Engineer: The target is acyl-CoA-binding protein: MELKEAFEKAASDSKTLPAKPDNETLLKLYSLYKQGSIGDINIDPPANAFDFVAKAKFSAWEALKGKSTEEAMTEYIALVNELKG

The starting minibinder is: IDEAFVNRAAAHYYEDVKKRPGASNDWVRSFVAVNFRKSVARDEDLKGAMTDAELTEYGRLAAERIIKARQ

In silico complex, binder last:
């Protein structure tokens, strides 16, 4: 299975996990998905100071800056597989 | 309860609480509880990720850390 196909399958599987991941794991899934699908963060910081979750997601993706899309896809797949059990 | 997530929330809301040095502990608890729930409810990835009890506990813990930090 090609890396991109495995990544897309993992993204689909992440929607049907047997147990709900904790919040830090959800942020990690989000960040690895964005890094794998888009690459380095390409948005400005959230302007709305009261939107905690938006800022948390921005920070999580920003922390992956410089990670290749291939590395991010590989890590995303591994994380989803770990969560699947 | 995810400790790192509580710390993220506390750090975020502490910025607003610092602007209101006279705010009561009860005000801080209400402020954090309301805004934490709003932020989660607006997010497509995290809305529904937590039970009502978890939402309450995260808000409570974040507020208590802010209250402790400003003493």
């Amino acid at each position: 299975m090609e890396l991109k196909e495995a990544f897309e399958k993992a993204a689909s599987d992440s929607k049907t996990l047997p147990a709900k991941p904790d919040n830090e794991t959800l942020l990690k899934l989000y960040s690895l998905y964005k890094q794998g699908s888009i690459g380095d963060i390409n948005i400005d910081p959230p302007a709305n100071a009261f939107d905690f979750v938006a800022k948390a997601k921005f920070s999580a993706w920003e922390a992956l800056k410089g990670k290749s899309t291939e590395e991010a896809m590989t890590e995303y797949i591994a994380l989803v597989n770990e969560l699947k059990g | 309860i995810d400790e790192a997530f509580v710390n993220r929330a506390a750090a975020h809301y502490y910025e607003d609480v610092k602007k209101r040095p006279g705010a009561s502990n009860d005000w801080v608890r209400s402020f954090v509880a309301v805004n934490f729930r709003k932020s989660v409810a607006r997010d497509e990835d995290l809305k529904g990720a937590m039970t009502d009890a978890e939402l309450t506990e995260y808000g409570r813990l974040a507020a208590e850390r802010i209250i402790k930090a400003r003493q």

All structures and effects on binding here are a model's predictions, not measurements.

Round one is p.Ala49Val, in a binder loop. What happens?

Analyst: It is predicted to be tolerated, with no clear gain. The binder's Ala49 makes a backbone hydrogen bond to target Lys20. Valine loses it and only grazes target Lys20, Asn23 and Leu26, though new contacts elsewhere with target Phe50 and Asp51 may compensate. The starting design remains the template, the best so far.

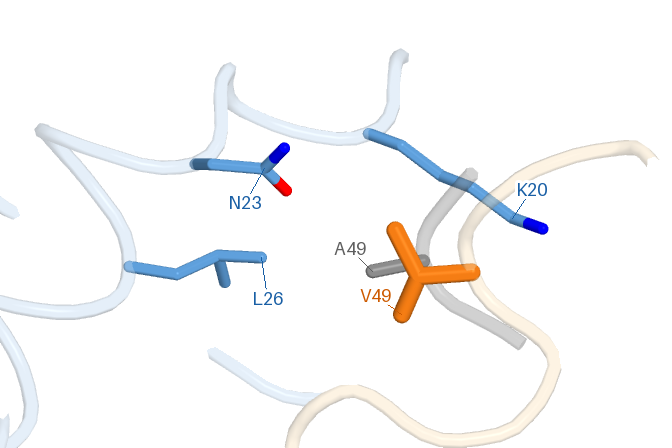
Binder p.Ala49Val, with the old side chain gray, the new one orange, and target Lys20, Asn23 and Leu26 blue. Here and below, any dashes link polar atoms that lie close in one sampled model; some don't hold up in repeat predictions, and the text doesn't count them.

Engineer: What about p.Ala9Ile, in the first helix?

Analyst: Predicted affinity is about the same, so Ala9 stays. Both side chains rest against target Phe52. Elsewhere, the binder gains contacts with target Phe50 but loses a hydrogen bond to target Asn23.

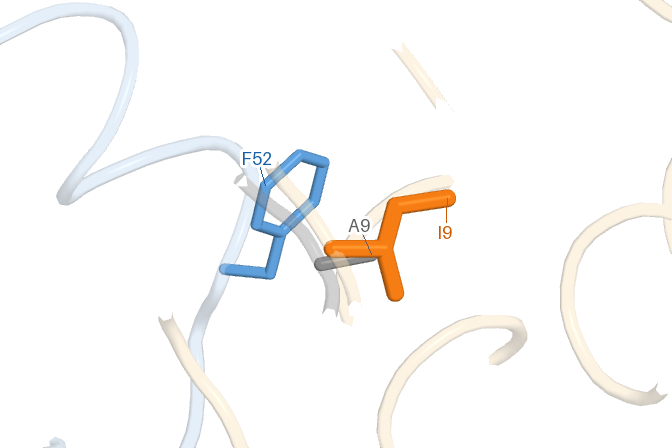
Binder p.Ala9Ile beside target Phe52.

Engineer: And p.Tyr58Val, in the third helix?

Analyst: This is predicted to be tolerated, leaving the template unchanged. Tyrosine hydrogen-bonds to target Asn23, while valine makes no lasting contact. That bond appears dispensable, perhaps because binder Asp2 and Tyr13 gain hydrogen bonds to the target's backbone.

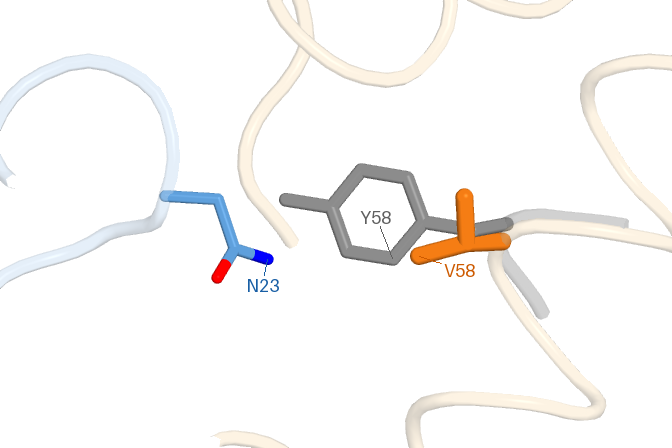
Binder p.Tyr58Val with target Asn23.

Engineer: How does p.Arg8Trp fare in the first helix?

Analyst: It is predicted to be damaging, and Arg8 stays. Arginine forms a salt bridge with target Glu24 and also lies against target Leu27 and Phe52. Tryptophan cannot be placed reliably, so its contacts are unknown. Lost charge and added bulk are plausible causes.

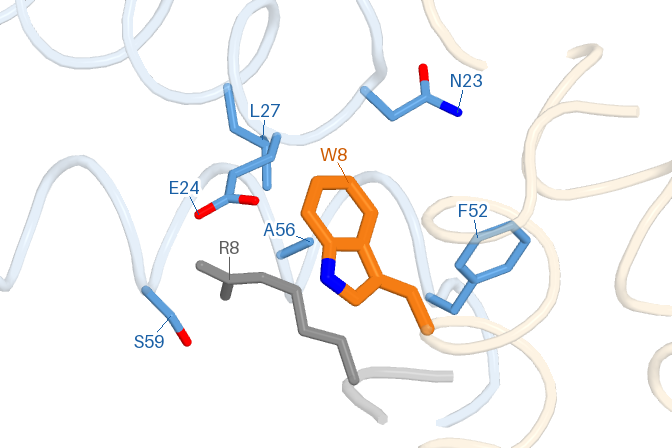
Binder p.Arg8Trp among target residues including Glu24, Leu27 and Phe52.

Engineer: What does p.Leu46Phe do, in the loop after the second helix?

Analyst: It is predicted to stabilize the complex and enters the template. Leucine touches only target Val53, whereas phenylalanine also reaches Asn23, Leu26 and Leu27 on a target helix. The larger ring probably fills this mostly nonpolar patch better, outweighing a lost backbone hydrogen bond from binder Ala49 to target Lys20.

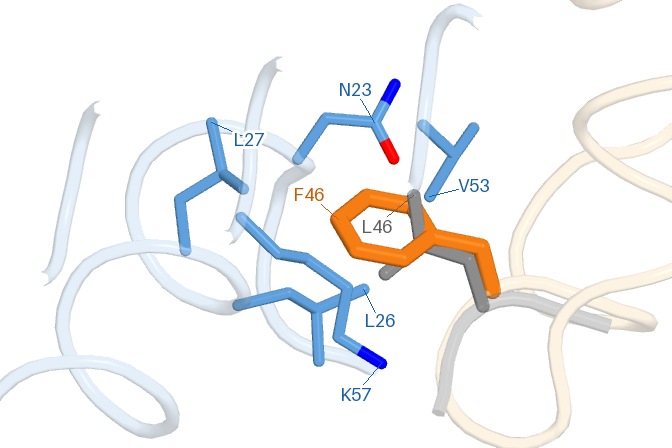
Binder p.Leu46Phe with target Asn23, Leu26, Leu27, Val53 and Lys57.

Engineer: Round six is p.Ile1Met, at the binder's N-terminus. What is the result?

Analyst: Predicted affinity is higher, so Met1 is carried forward alongside Phe46. Neither isoleucine nor methionine stays in contact with the target, so the contacts do not explain the gain.

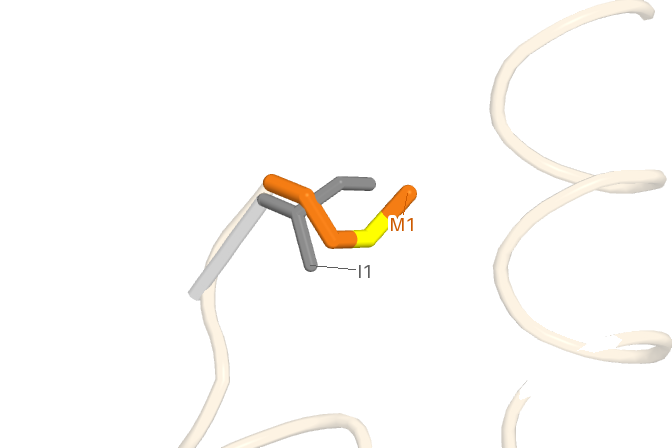
Binder p.Ile1Met, with no target residue near enough to draw.

Engineer: What follows from p.Arg8Lys?

Analyst: Lysine is predicted to be tolerated without an advantage, and the template keeps arginine. The salt bridge to target Glu24 survives, as does contact with target Leu27 and Phe52. Either long, positive side chain seems able to lie along the nonpolar surface while pairing its tip with the acid.

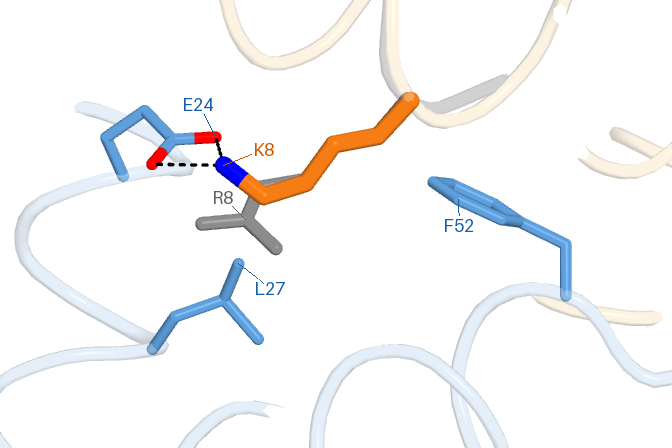
Binder p.Arg8Lys with target Glu24, Leu27 and Phe52.

Engineer: And p.Asp16Leu, further along the first helix?

Analyst: That substitution is predicted to be advantageous and joins the template. Aspartate touches target Phe50, while leucine covers both Ala49 and Phe50 in that target loop. A hydrocarbon side chain probably suits these nonpolar residues better than a carboxylate, which is costly to shield from water. Binder Tyr13 also takes over from His12 in hydrogen-bonding to the backbone of target Phe50.

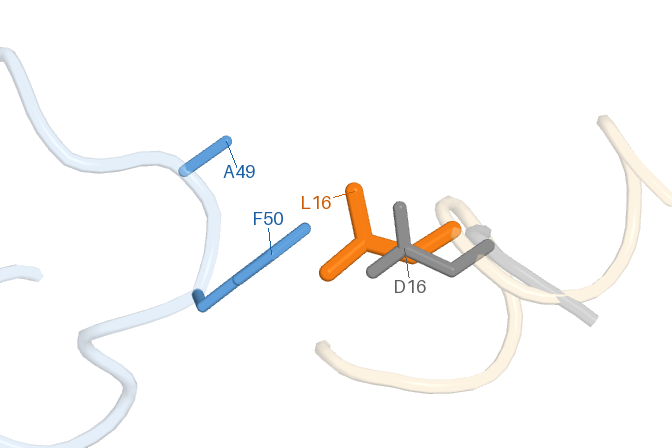
Binder p.Asp16Leu beside target Ala49 and Phe50.

Engineer: How does p.Arg8Leu compare with that template?

Analyst: Predicted affinity is lower, so it is not kept. Leucine still touches target Phe52, but loses target Leu27 and the salt bridge to Glu24. Taken with lysine and tryptophan, this suggests that position 8 needs reach and positive charge together.

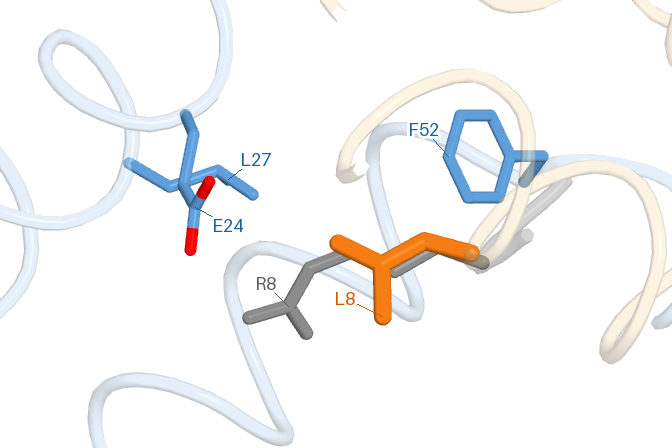
Binder p.Arg8Leu with target Glu24, Leu27 and Phe52.

Engineer: What about p.Asn25Asp, in the second helix?

Analyst: It is predicted to be neutral, and Asn25 stays. Neither residue has a persistent partner on the target, which may be why the added charge matters little.

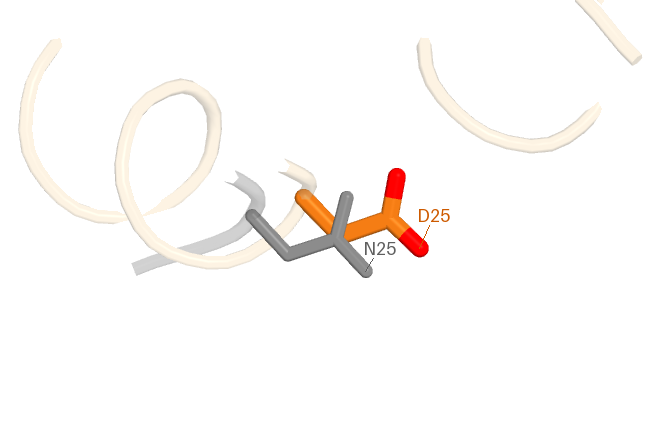
Binder p.Asn25Asp, with no target residue close enough to show.

Engineer: Round eleven is p.Phe46Leu. What does restoring the original residue do?

Analyst: It is predicted to destabilize the complex severely, so Phe46 stays. Leucine contacts target Leu26 and Val53 but no longer reaches Asn23 or Leu27. Binder Phe5 also loses its backbone hydrogen bond to target Glu24, and binder Arg8 its packing against that residue. Both directions of the swap support the idea that the ring anchors this part of the interface.

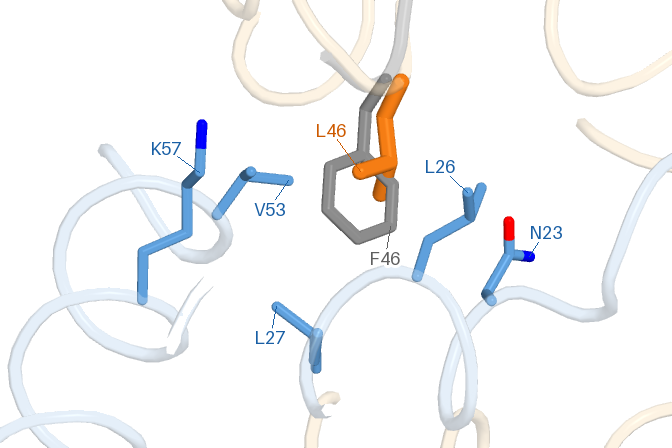
Binder p.Phe46Leu with target Asn23, Leu26, Leu27, Val53 and Lys57.

Engineer: And p.Phe36Ile, in the second helix?

Analyst: This one is predicted to be damaging and is dropped. Binder Phe36 sits against target Phe52, whereas isoleucine keeps no regular contact with the target. The shorter, branched side chain probably cannot span the gap to that ring.

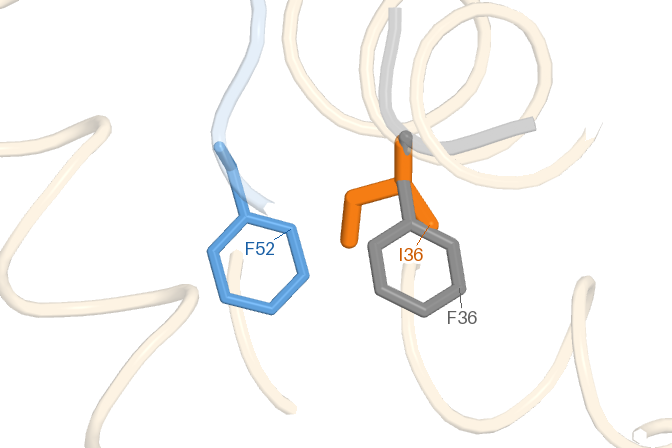
Binder p.Phe36Ile with target Phe52.

Engineer: What happens with p.Val40Ala, one turn further on?

Analyst: Predicted affinity is essentially unchanged, and so is the template. Valine and alanine both just brush target Val53, so trimming the side chain seems to remove little of value.

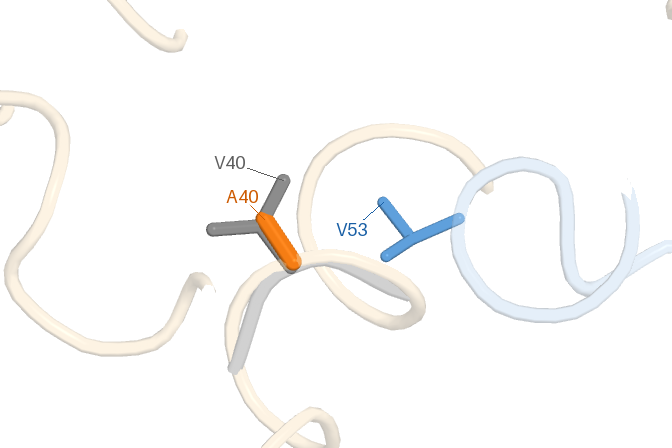
Binder p.Val40Ala near target Val53.

Engineer: And p.Val40Leu at the same position?

Analyst: Leucine is predicted to destabilize the complex, so Val40 stays. It makes fuller contact with target Val53, but the binder loses hydrogen bonds to target Asn23 and Glu24, and binder Arg8 no longer nestles against that glutamate. Since alanine is tolerated, the extra bulk may be nudging the binder away from the target helix.

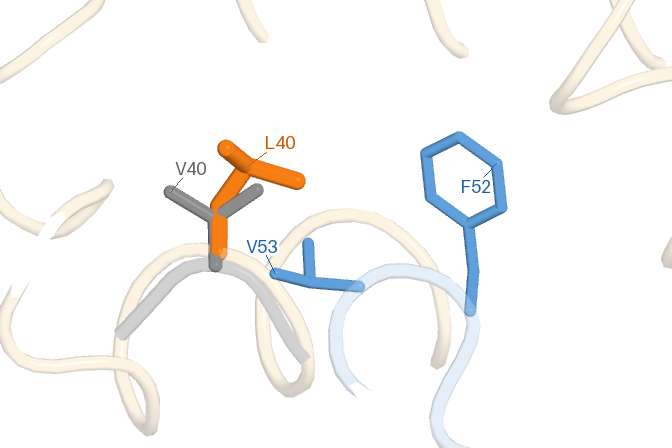
Binder p.Val40Leu near target Phe52 and Val53.

Engineer: How does the neighbouring p.Ser39Asn turn out?

Analyst: It gives lower predicted affinity and is not carried forward. Serine hydrogen-bonds to target Asp51 and to the backbone of target Phe52 and Val53. Asparagine bonds to the backbone of Phe50 and Phe52 instead, while binder His12, Tyr13 and Leu16 each lose a contact with target Ala49 or Phe50. The small hydroxyl probably fits this loop in a way the longer amide cannot.

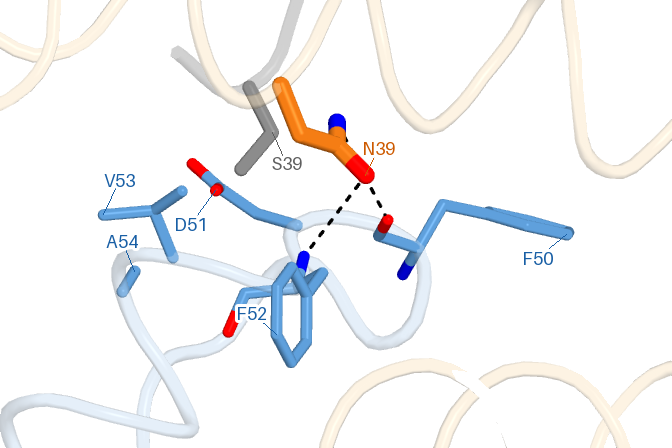
Binder p.Ser39Asn with target Phe50, Asp51, Phe52, Val53 and Ala54.

Engineer: What does p.Arg42Leu do, at the end of the second helix?

Analyst: It is predicted to be tolerated, with no benefit, so Arg42 stays. Arginine's salt bridge to target Asp51 disappears, leucine finds no steady partner, and binder Ser39 loses its hydrogen bonds to target Asp51 and Phe52. The contacts do not explain why these losses cost so little.

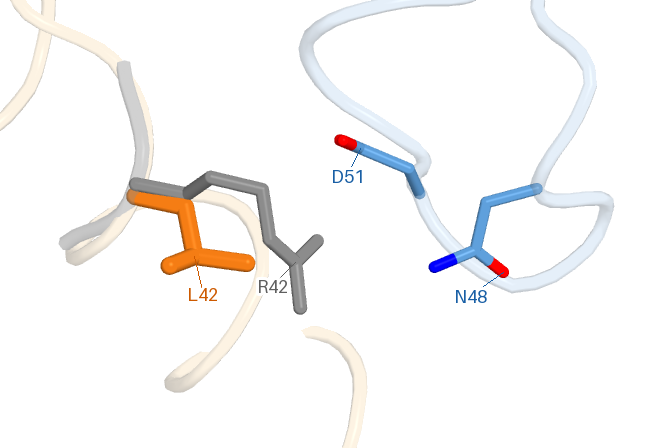
Binder p.Arg42Leu with target Asn48 and Asp51.

Engineer: Which design is best overall?

Analyst: The template carrying p.Ile1Met, p.Asp16Leu and p.Leu46Phe. Its predicted affinity is far higher than the starting design's, and its interface is modelled with confidence. Its sequence is: MDEAFVNRAAAHYYELVKKRPGASNDWVRSFVAVNFRKSVARDEDFKGAMTDAELTEYGRLAAERIIKARQ

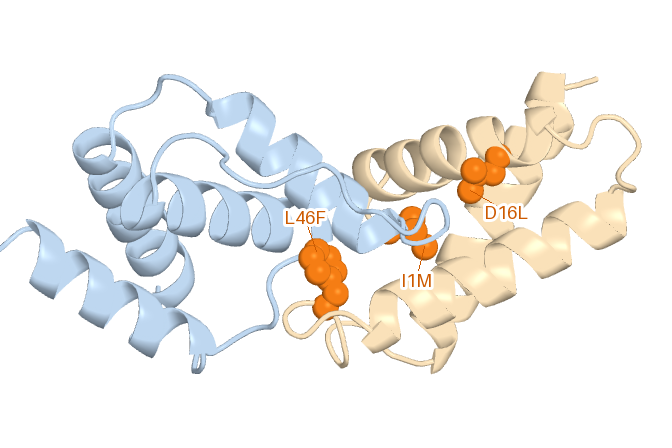
The whole final complex, with the target pale blue, the binder pale orange and the side chains that differ from the start as orange spheres.

Engineer: What does this target want from a binder?

Analyst: The predictions favor nonpolar cover of two target regions: the helical patch from Asn23 to Leu27, and the stretch from Ala49 to Val53. On the binder, that means phenylalanine at 46 to bridge them, leucine rather than aspartate at 16 against target Ala49 and Phe50, and phenylalanine at 36 against target Phe52.

They also favor a long, positive side chain at binder position 8, either arginine or lysine, paired with target Glu24, and a small serine at 39 to hydrogen-bond with the target's backbone. Methionine is preferred at position 1 for no evident structural reason. Binder positions 9, 25, 42, 49 and 58 each accept the one alternative tried, so not every hydrogen bond or salt bridge appears essential.

The predictions argue against trading the rings at 36 and 46 for smaller aliphatic side chains, putting an uncharged hydrophobic residue at 8, or enlarging 39 or 40, where a new local contact comes with the loss of several others.